# Shaping a nanobody against a DUF2218 protein

The nanobody covers a surface made mostly of beta strands, where charged and polar side chains lie among methionines and small residues. This surface belongs to the target, a DUF2218 domain-containing protein from Alphaproteobacteria. All structures and outcomes here are computed, not measured.

Target sequence: MSANTARTDVKTAHASRYLQQLCKHWSHKAKAEFTPQAGRVVFETWQVEMMAANDTLSVSVTVQNPDEAPRLQQVVAEHLQRFATQETLGFDWRS

Starting nanobody: QVQLVESGGGLVQPGRSLRLSCAASGYSISSRILAWYRQAPGKQRELVASIFSSGLTVYADSVKGRFTISRDNGKNTVYLQMNSLKPEDTAVYYCNVVPDDYWGQGTQVTVSS

The two are predicted to dock like this:
């Protein structure tokens, strides 16, 4: 895995719902394409890829500028947490 | 135009291995999420494995440690190495490209004594 890519595996029974909500939310700002099981959102300088399986939302964030990685990882985490109104999501980003 | 063609299925005994291939044409897989799904008779289609454009992988719990998904962007092909096959792995296996939601016609895998 490149230094410009980080992953978090988020345990949740609602992985597909959050995946779809995030892709829909950003569809006006970026190329967002998804099914209930998998999605990607492509911005000019970074992208998010997601897979919903095994009561887990697997999230990959790839950035062009590594200095932006912590901020962009936090942006993704904060958006997902806002959709998760009935639970607290755990994020453990690994490179 | 766009085609996904699965191959490599067959009849094998439990404990053996198979390698599935999915060749894409008319479409580049380089920046896409690729997945293998399977469907047994009378069952719903289920995710087996997926690989992100970054190379990160996701596996169904039932296949972790036995199956390996990989991609070769230069050959426009995704693979599924299936080791230690069990009768419950019997299904038609499909490859799928996200986000365009293209599907192949499937390849049959039968694991039987």
């Amino acid at each position: 895995m490149s230094a410009n890519t980080a992953r978090t595996d988020v345990k949740t029974a609602h992985a597909s719902r959050y995946l779809q909500q995030l892709c829909k939310h950003w569809s006006h700002k970026a190329k967002a394409e998804f099914t209930p099981q998998a999605g990607r959102v492509v911005f000019e300088t970074w992208q998010v890829e997601m897979m919903a399986a095994n009561d887990t939302l697997s999230v990959s964030v790839t950035v062009q500028n590594p200095d932006e990685a912590p901020r962009l990882q936090q942006v993704v985490a904060e958006h997902l947490q806002r959709f998760a109104t009935q639970e607290t999501l755990g994020f453990d980003w690994r490179s | 135009q766009v085609q996904l063609v699965e191959s490599g299925g067959g009849l094998v005994q439990p404990g053996r291995s198979l390698r599935l291939s999915c060749a894409a044409s008319g479409y580049s897989i380089s920046s896409r999420i690729l997945a293998w799904y399977r469907q047994a008779p009378g069952k719903q289609r289920e995710l087996v494995a997926s690989i992100f454009s970054s190379g990160l992988t996701v596996y169904a719990d039932s296949v972790k440690g036995r199956f390996t998904i990989s991609r070769d962007n230069g050959k426009n092909t995704v693979y599924l190495q299936m080791n230690s096959l069990k009768p419950e792995d019997t299904a038609v296996y499909y490859c799928n490209v996200v986000p365009d939601d293209y599907w192949g016609q499937g390849t049959q895998v039968t694991v039987s004594s």

Numbering runs sequentially along each chain, not by an antibody scheme, and residues are the binder's unless labelled as the target's. Each step alters the working design, the best so far, and substitutions carry forward only where stated.

## Step 1: S to A at position 54

Q: S54, in CDR2, makes a backbone hydrogen bond to target E49. Is predicted binding preserved, improved, or reduced following this substitution?

A: Preserved, and the working design stays. Alanine keeps the bond, which probably explains why the hydroxyl is dispensable.

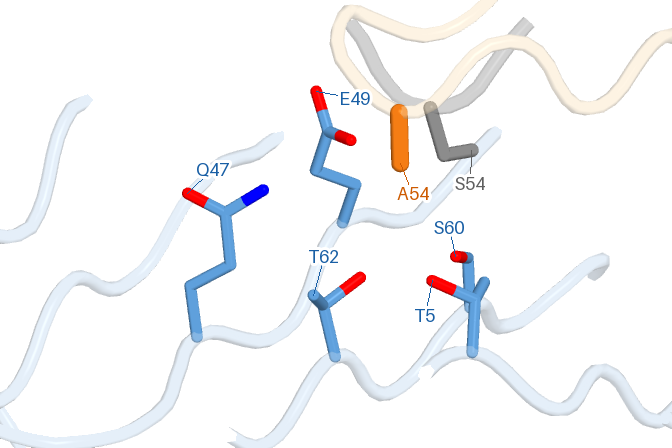
S to A at position 54 (old side chain gray, new orange), with target Q47, E49 and S60 in blue. In every panel, a dashed line is a polar contact in that particular model; the text goes by what most predictions agree on, which may be fewer bonds.

## Step 2: P to L at position 99

Q: P99, in CDR3, rests against target E33 and R40. Is predicted binding impaired by leucine here?

A: Not at all; it's greatly enhanced, and L99 carries forward. Leucine contacts target E33, F34, A38 and G39, likely filling the space over the two small residues with nonpolar bulk. S54 also gains a hydrogen bond to target S60, while D101 leaves target T35.

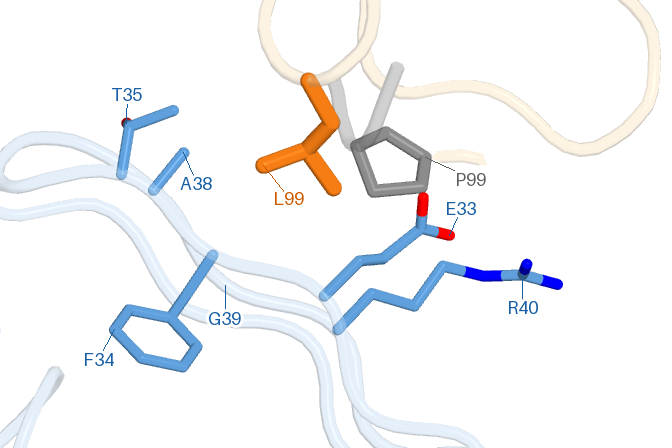
P to L at position 99, with target E33, F34, A38 and G39.

## Step 3: S to L at position 31, V to Y at 58, Y to D at 59

Q: S31 grazes target R40, V58 lies against target M51, and Y59 makes a backbone hydrogen bond to target N54. Would ordering this variant give me a better predicted binder?

A: No, a far worse one. L31 still grazes target R40, but Y58 trades target M51 for glancing contacts and D59 has no stable partner. The loosened end of CDR2 is a plausible cause.

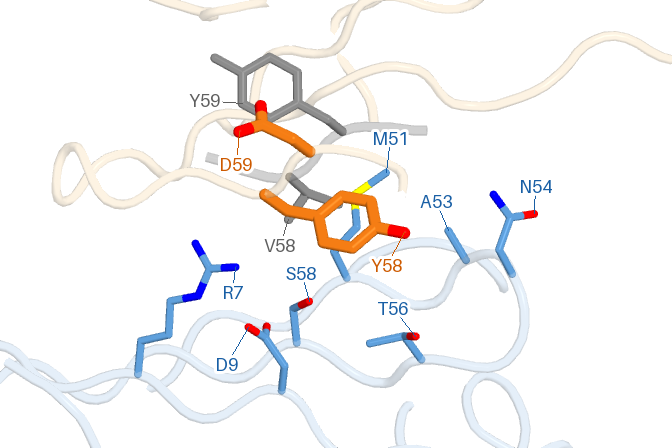
V to Y at position 58 and Y to D at 59, with target R7, M51 and N54.

## Step 4: S to N at position 31

Q: S31, in CDR1, only brushes target R40. Does asparagine preserve, improve, or reduce modelled binding?

A: It preserves it, and S31 stays. Asparagine makes the same light contact, suggesting that this side chain contributes little.

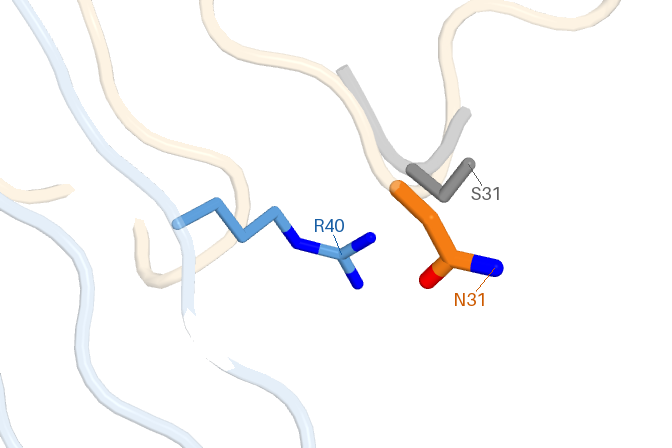
S to N at position 31, beside target R40.

## Step 5: R to E at position 32, S to A at 54, D to K at 100

Q: R32 forms a salt bridge with target E33 but sits near the positive target R40, while D100 lies near the negative target E33. S54 hydrogen-bonds to target E49 and S60. Do these substitutions impair predicted binding?

A: No, they enhance it, and all three carry forward. E32 pairs with target R40, and K100 with target E33, although it also nears target R40. A54 keeps only the backbone bond to target E49. Better charge matching probably drives the gain, though neither reversal is tested alone.

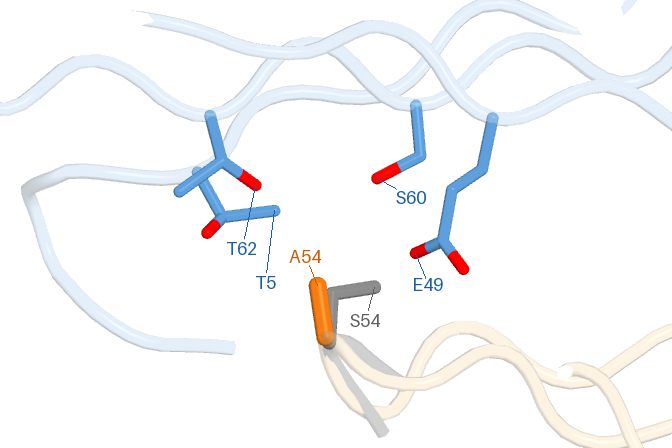
S to A at position 54, with target E49 and S60.

## Step 6: S to D at position 31

Q: S31 now makes a backbone hydrogen bond to target R40. Should I expect a better binder if I order aspartate here?

A: No, expect an equivalent one, so S31 stays. D31 keeps the backbone bond. E32 loses its salt bridge to target R40, but K100 also ends up farther from that arginine, which may compensate.

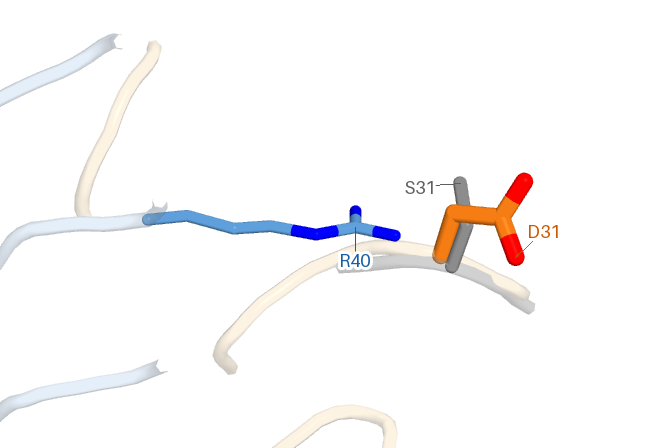
S to D at position 31, beside target R40.

## Step 7: K to V at position 100

Q: K100, in CDR3, pairs with target E33 and lies near target R40. Is computed binding preserved, improved, or reduced with valine?

A: Reduced. Short, uncharged valine finds no lasting contact, suggesting that the salt bridge outweighs any repulsion from target R40.

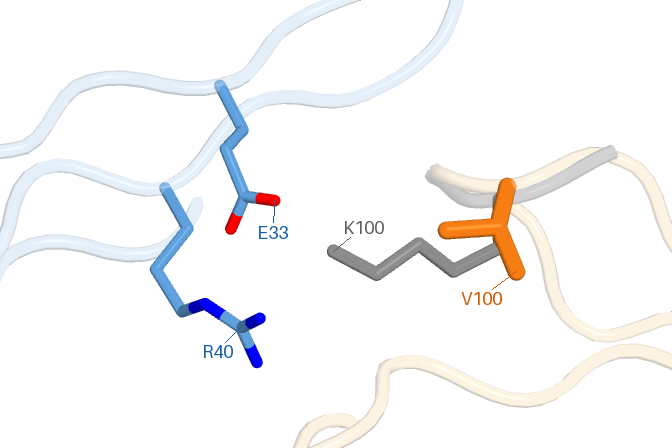
K to V at position 100, with target E33 and R40.

## Step 8: E to S at position 32, S to N at 53, K to R at 100

Q: E32 pairs with target R40, K100 pairs with target E33, and S53 hydrogen-bonds to target Q47 and E49. Is predicted binding impaired by these substitutions?

A: Yes, severely. R100 retains the salt bridge, but S32 loses steady contact and N53 keeps only a backbone bond to target E49. The missing polar contacts likely contribute, as may I33 slipping off target E49.

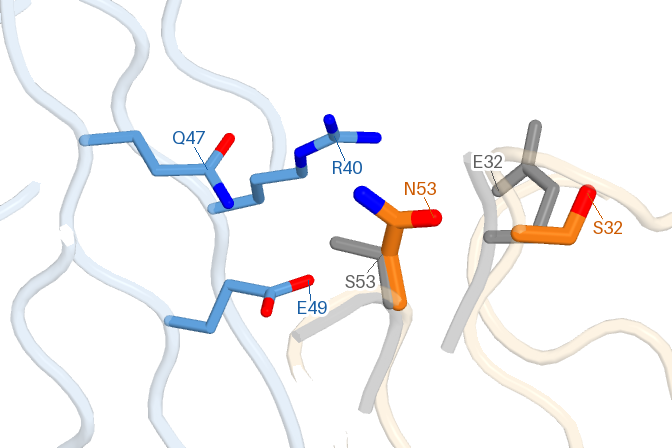
S to N at position 53 and E to S at 32, with target R40, Q47 and E49.

## Step 9: E to R at position 32, L to V at 56, L to P at 99

Q: E32 pairs with target R40, L56 touches target M1, R7 and S60, and L99 covers the patch around target A38. Would ordering this set give me a better predicted binder?

A: No, an equivalent one, which is not adopted. R32 pairs with target E33, V56 loses target M1, and P99 reaches only target E33 and F34. Y59 loses its bond to target N54. New packing by I33 on target A38 and framework L47 on target M51 and A53 may offset these losses.

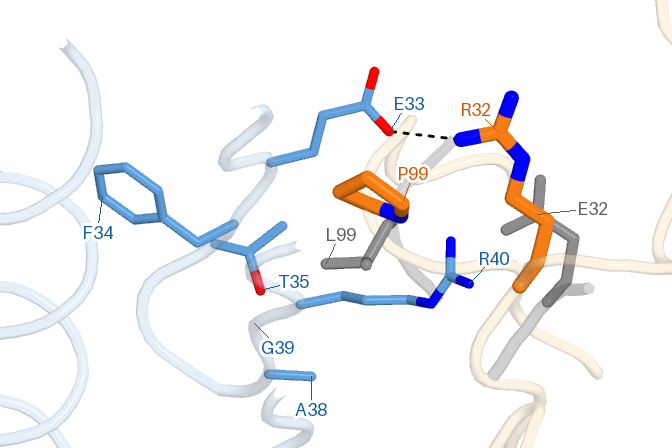
L to P at position 99 and E to R at 32, with target E33, F34 and R40.

## Step 10: E to Y at position 32, S to N at 53, A to I at 54

Q: E32 pairs with target R40, S53 bonds to target Q47 and E49, and A54 makes a backbone bond to the latter. Is predicted binding preserved, improved, or reduced?

A: Sharply reduced. The nanobody cannot be placed reliably, so contacts offer no explanation. Three larger side chains might crowd the interface.

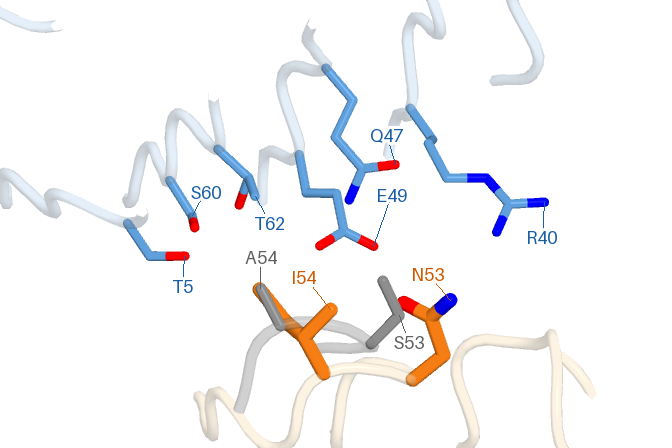
A to I at position 54 and S to N at 53, with target Q47, E49 and S60.

## Step 11: A to F at position 54, L to M at 56, L to F at 99

Q: A54 bonds to target E49, L56 touches target M1, R7 and S60, and L99 lies over target A38 and its neighbours. Is modelled binding impaired by these substitutions?

A: Yes, impaired, although each new residue touches more of the target. F54 meets target T5, Q47 and T62, M56 reaches target M50, and F99 adds target T35. The bulk may displace polar partners, since S53 loses target Q47 and K100 loses target E33.

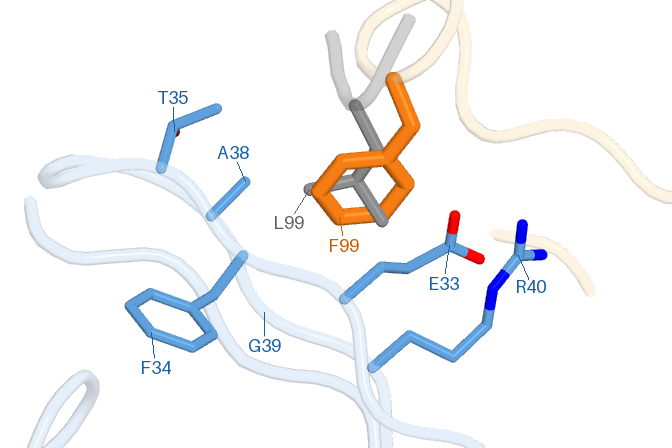
L to F at position 99, with target E33, T35 and A38.

## Step 12: S to M at position 50

Q: S50, in CDR2, lightly touches target M51. Would ordering methionine here give me a better predicted binder?

A: No, a worse one. M50 does settle against target M51, but Y59 loses its backbone bond to target N54. The longer side chain may nudge CDR2 out of position.

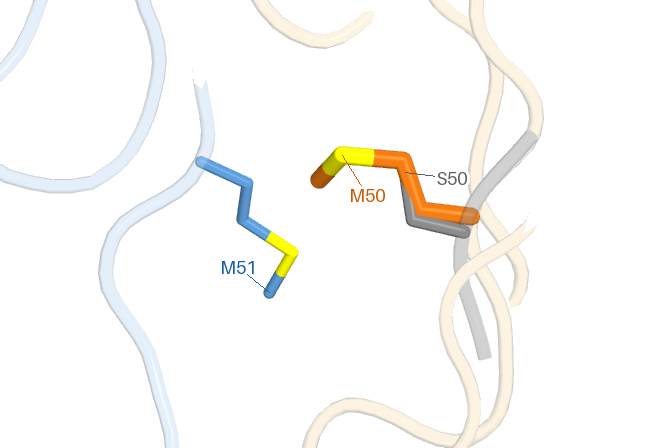
S to M at position 50, beside target M51.

## Step 13: S to L at position 50, V to L at 58, L to F at 99

Q: S50 brushes target M51, V58 rests on it, and L99 covers the patch around target A38. Do these substitutions preserve, improve, or reduce computed binding?

A: They reduce it greatly. L58 keeps target M51, but L50 only skims target A38, F99 reaches just target E33 and F34, and Y59 loses target N54. The added bulk probably prevents a close fit.

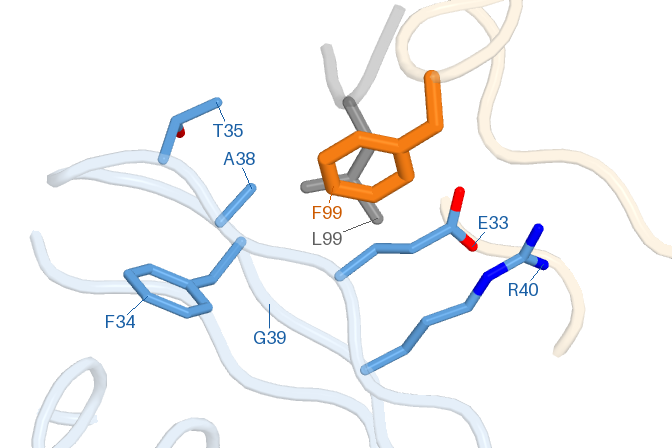
L to F at position 99, with target E33, F34 and A38.

## Step 14: L to K at position 99

Q: L99 contacts target E33, F34, A38, G39 and R40. Is predicted binding impaired by lysine?

A: Yes, heavily. K99 touches only target E33, without a salt bridge, while E32 loses target R40 and I33 loses target E49. A charged tip seems poorly suited to the patch that leucine covers.

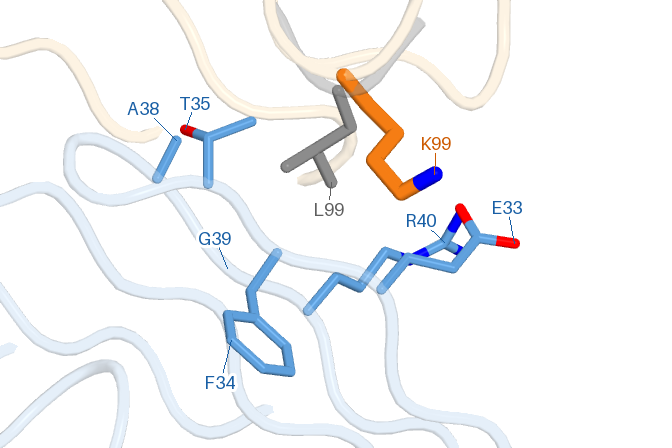
L to K at position 99, with target E33, A38 and R40.

## Step 15: S to N at position 28, L to T at 56, D to G at 101

Q: S28 and D101 have no stable target partners, while L56 touches target M1, R7 and S60. Should I expect a better binder from ordering this variant?

A: Yes, it is predicted to be better, and all three substitutions carry forward. T56 keeps leucine's partners and adds a hydrogen bond to target S60, a plausible source of the gain. N28 and G101 make no steady contact but could act indirectly. S50 now sits against target M51, while E32 and L99 lose target R40.

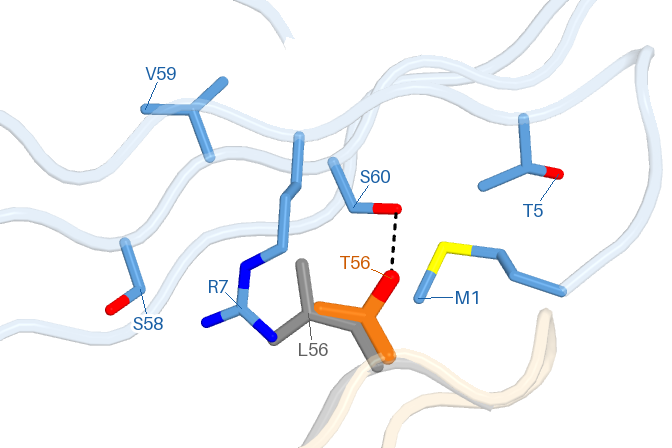
L to T at position 56, with target M1, R7 and S60.

## Step 16: I to Y at position 33

Q: I33, in CDR1, leans on target E49. Is predicted binding preserved, improved, or reduced with tyrosine?

A: Greatly reduced. Y33 lies on target A38 and M51 instead. S50 and V98 lose target M51, and A54 loses its bond to target E49, although E32 regains its salt bridge. The ring probably pushes its neighbours aside.

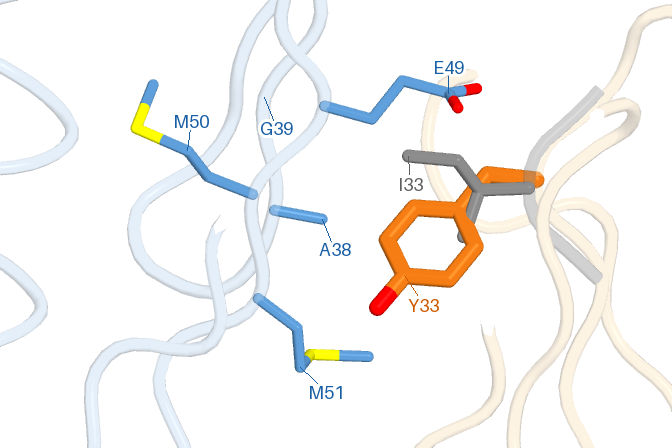
I to Y at position 33, with target A38, E49 and M51.

## Step 17: S to F at position 53, T to E at 56, V to F at 98

Q: S53 hydrogen-bonds to target Q47 and E49, T56 bonds to target S60, and V98 touches target M51. Do these substitutions impair modelled binding?

A: Yes, severely. No dependable arrangement of the complex emerges, so the cause is uncertain. Removing two hydrogen-bonding hydroxyls and adding two rings could both contribute.

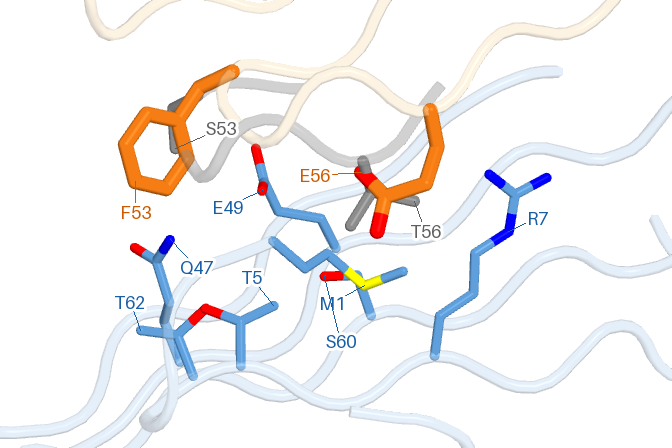
T to E at position 56 and S to F at 53, with target R7, Q47, E49 and S60.

## Step 18: S to P at position 50, F to L at 52, L to P at 99

Q: S50 touches target M51, F52 spans target E49, M50, M51 and S60, and L99 covers target E33, F34, A38 and G39. Would ordering this set give me a better predicted binder?

A: No, a far worse one, with a placement too uncertain to read contacts from. P50 might distort the strand entering CDR2, and the other two substitutions could reduce packing.

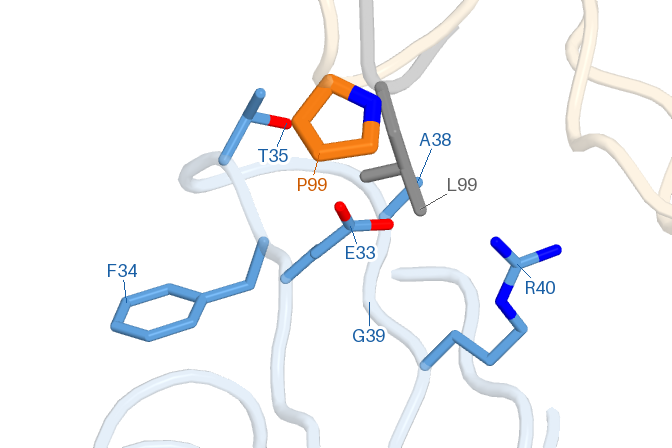
L to P at position 99, with target E33, F34, A38 and G39.

## Step 19: F to I at position 52, S to A at 53, V to E at 98

Q: F52 spans target E49, M50, M51 and S60, S53 bonds to target Q47 and E49, and V98 touches target M51. Is computed binding preserved, improved, or reduced?

A: Strongly reduced. I52 reaches only target E49 and M51, A53 keeps just the backbone bond, and E98 shifts to target A38. A54 also loses its bond to target E49. Thinner packing and lost hydrogen bonds likely share the blame.

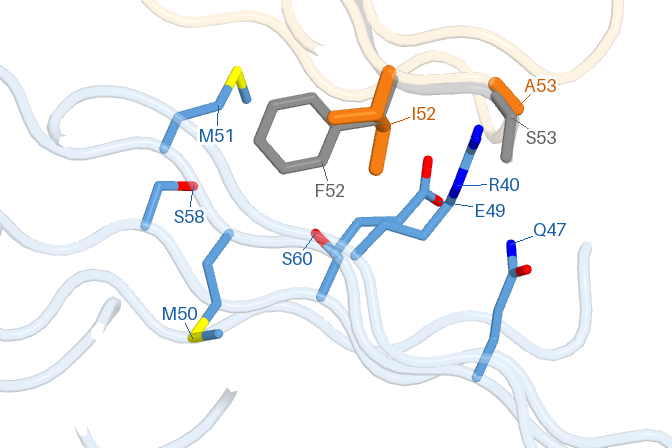
F to I at position 52 and S to A at 53, with target Q47, E49 and M51.

## The resulting design

The best design comes from step 15 and is predicted to bind far better than the start. It carries L99 from step 2; E32, A54 and K100 from step 5; and N28, T56 and G101 from step 15.

Final sequence: QVQLVESGGGLVQPGRSLRLSCAASGYNISSEILAWYRQAPGKQRELVASIFSAGTTVYADSVKGRFTISRDNGKNTVYLQMNSLKPEDTAVYYCNVVLKGYWGQGTQVTVSS

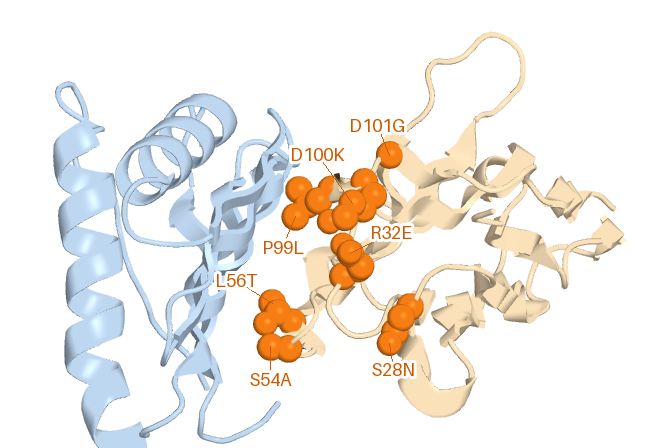
The final complex, with the target pale blue, the binder pale orange, and side chains that differ from the start as orange spheres.

## What this target wants from a binder

In CDR3, the predictions favor leucine at position 99 over target F34, A38 and G39, and a positive side chain at 100 facing target E33. Single substitutions support both, although proline at 99 breaks even in one combination.

In CDR2, they favor an aromatic ring at 52 and small hydroxyl side chains at 53 and 56, which bond to target Q47, E49 and S60. Valines at 58 and at CDR3 position 98 rest on target M51. These preferences are less certain because they come from combined substitutions. Backbone bonds from positions 53, 54, 57 and 59 to target E49, R7 and N54 complete this side of the interface.

Position 31 tolerates serine, asparagine or aspartate, and 54 accepts serine or alanine. The predictions disfavor tyrosine at 33, bulk at 50, lysine at 99, and extra packing that costs existing hydrogen bonds or the salt bridge to target E33.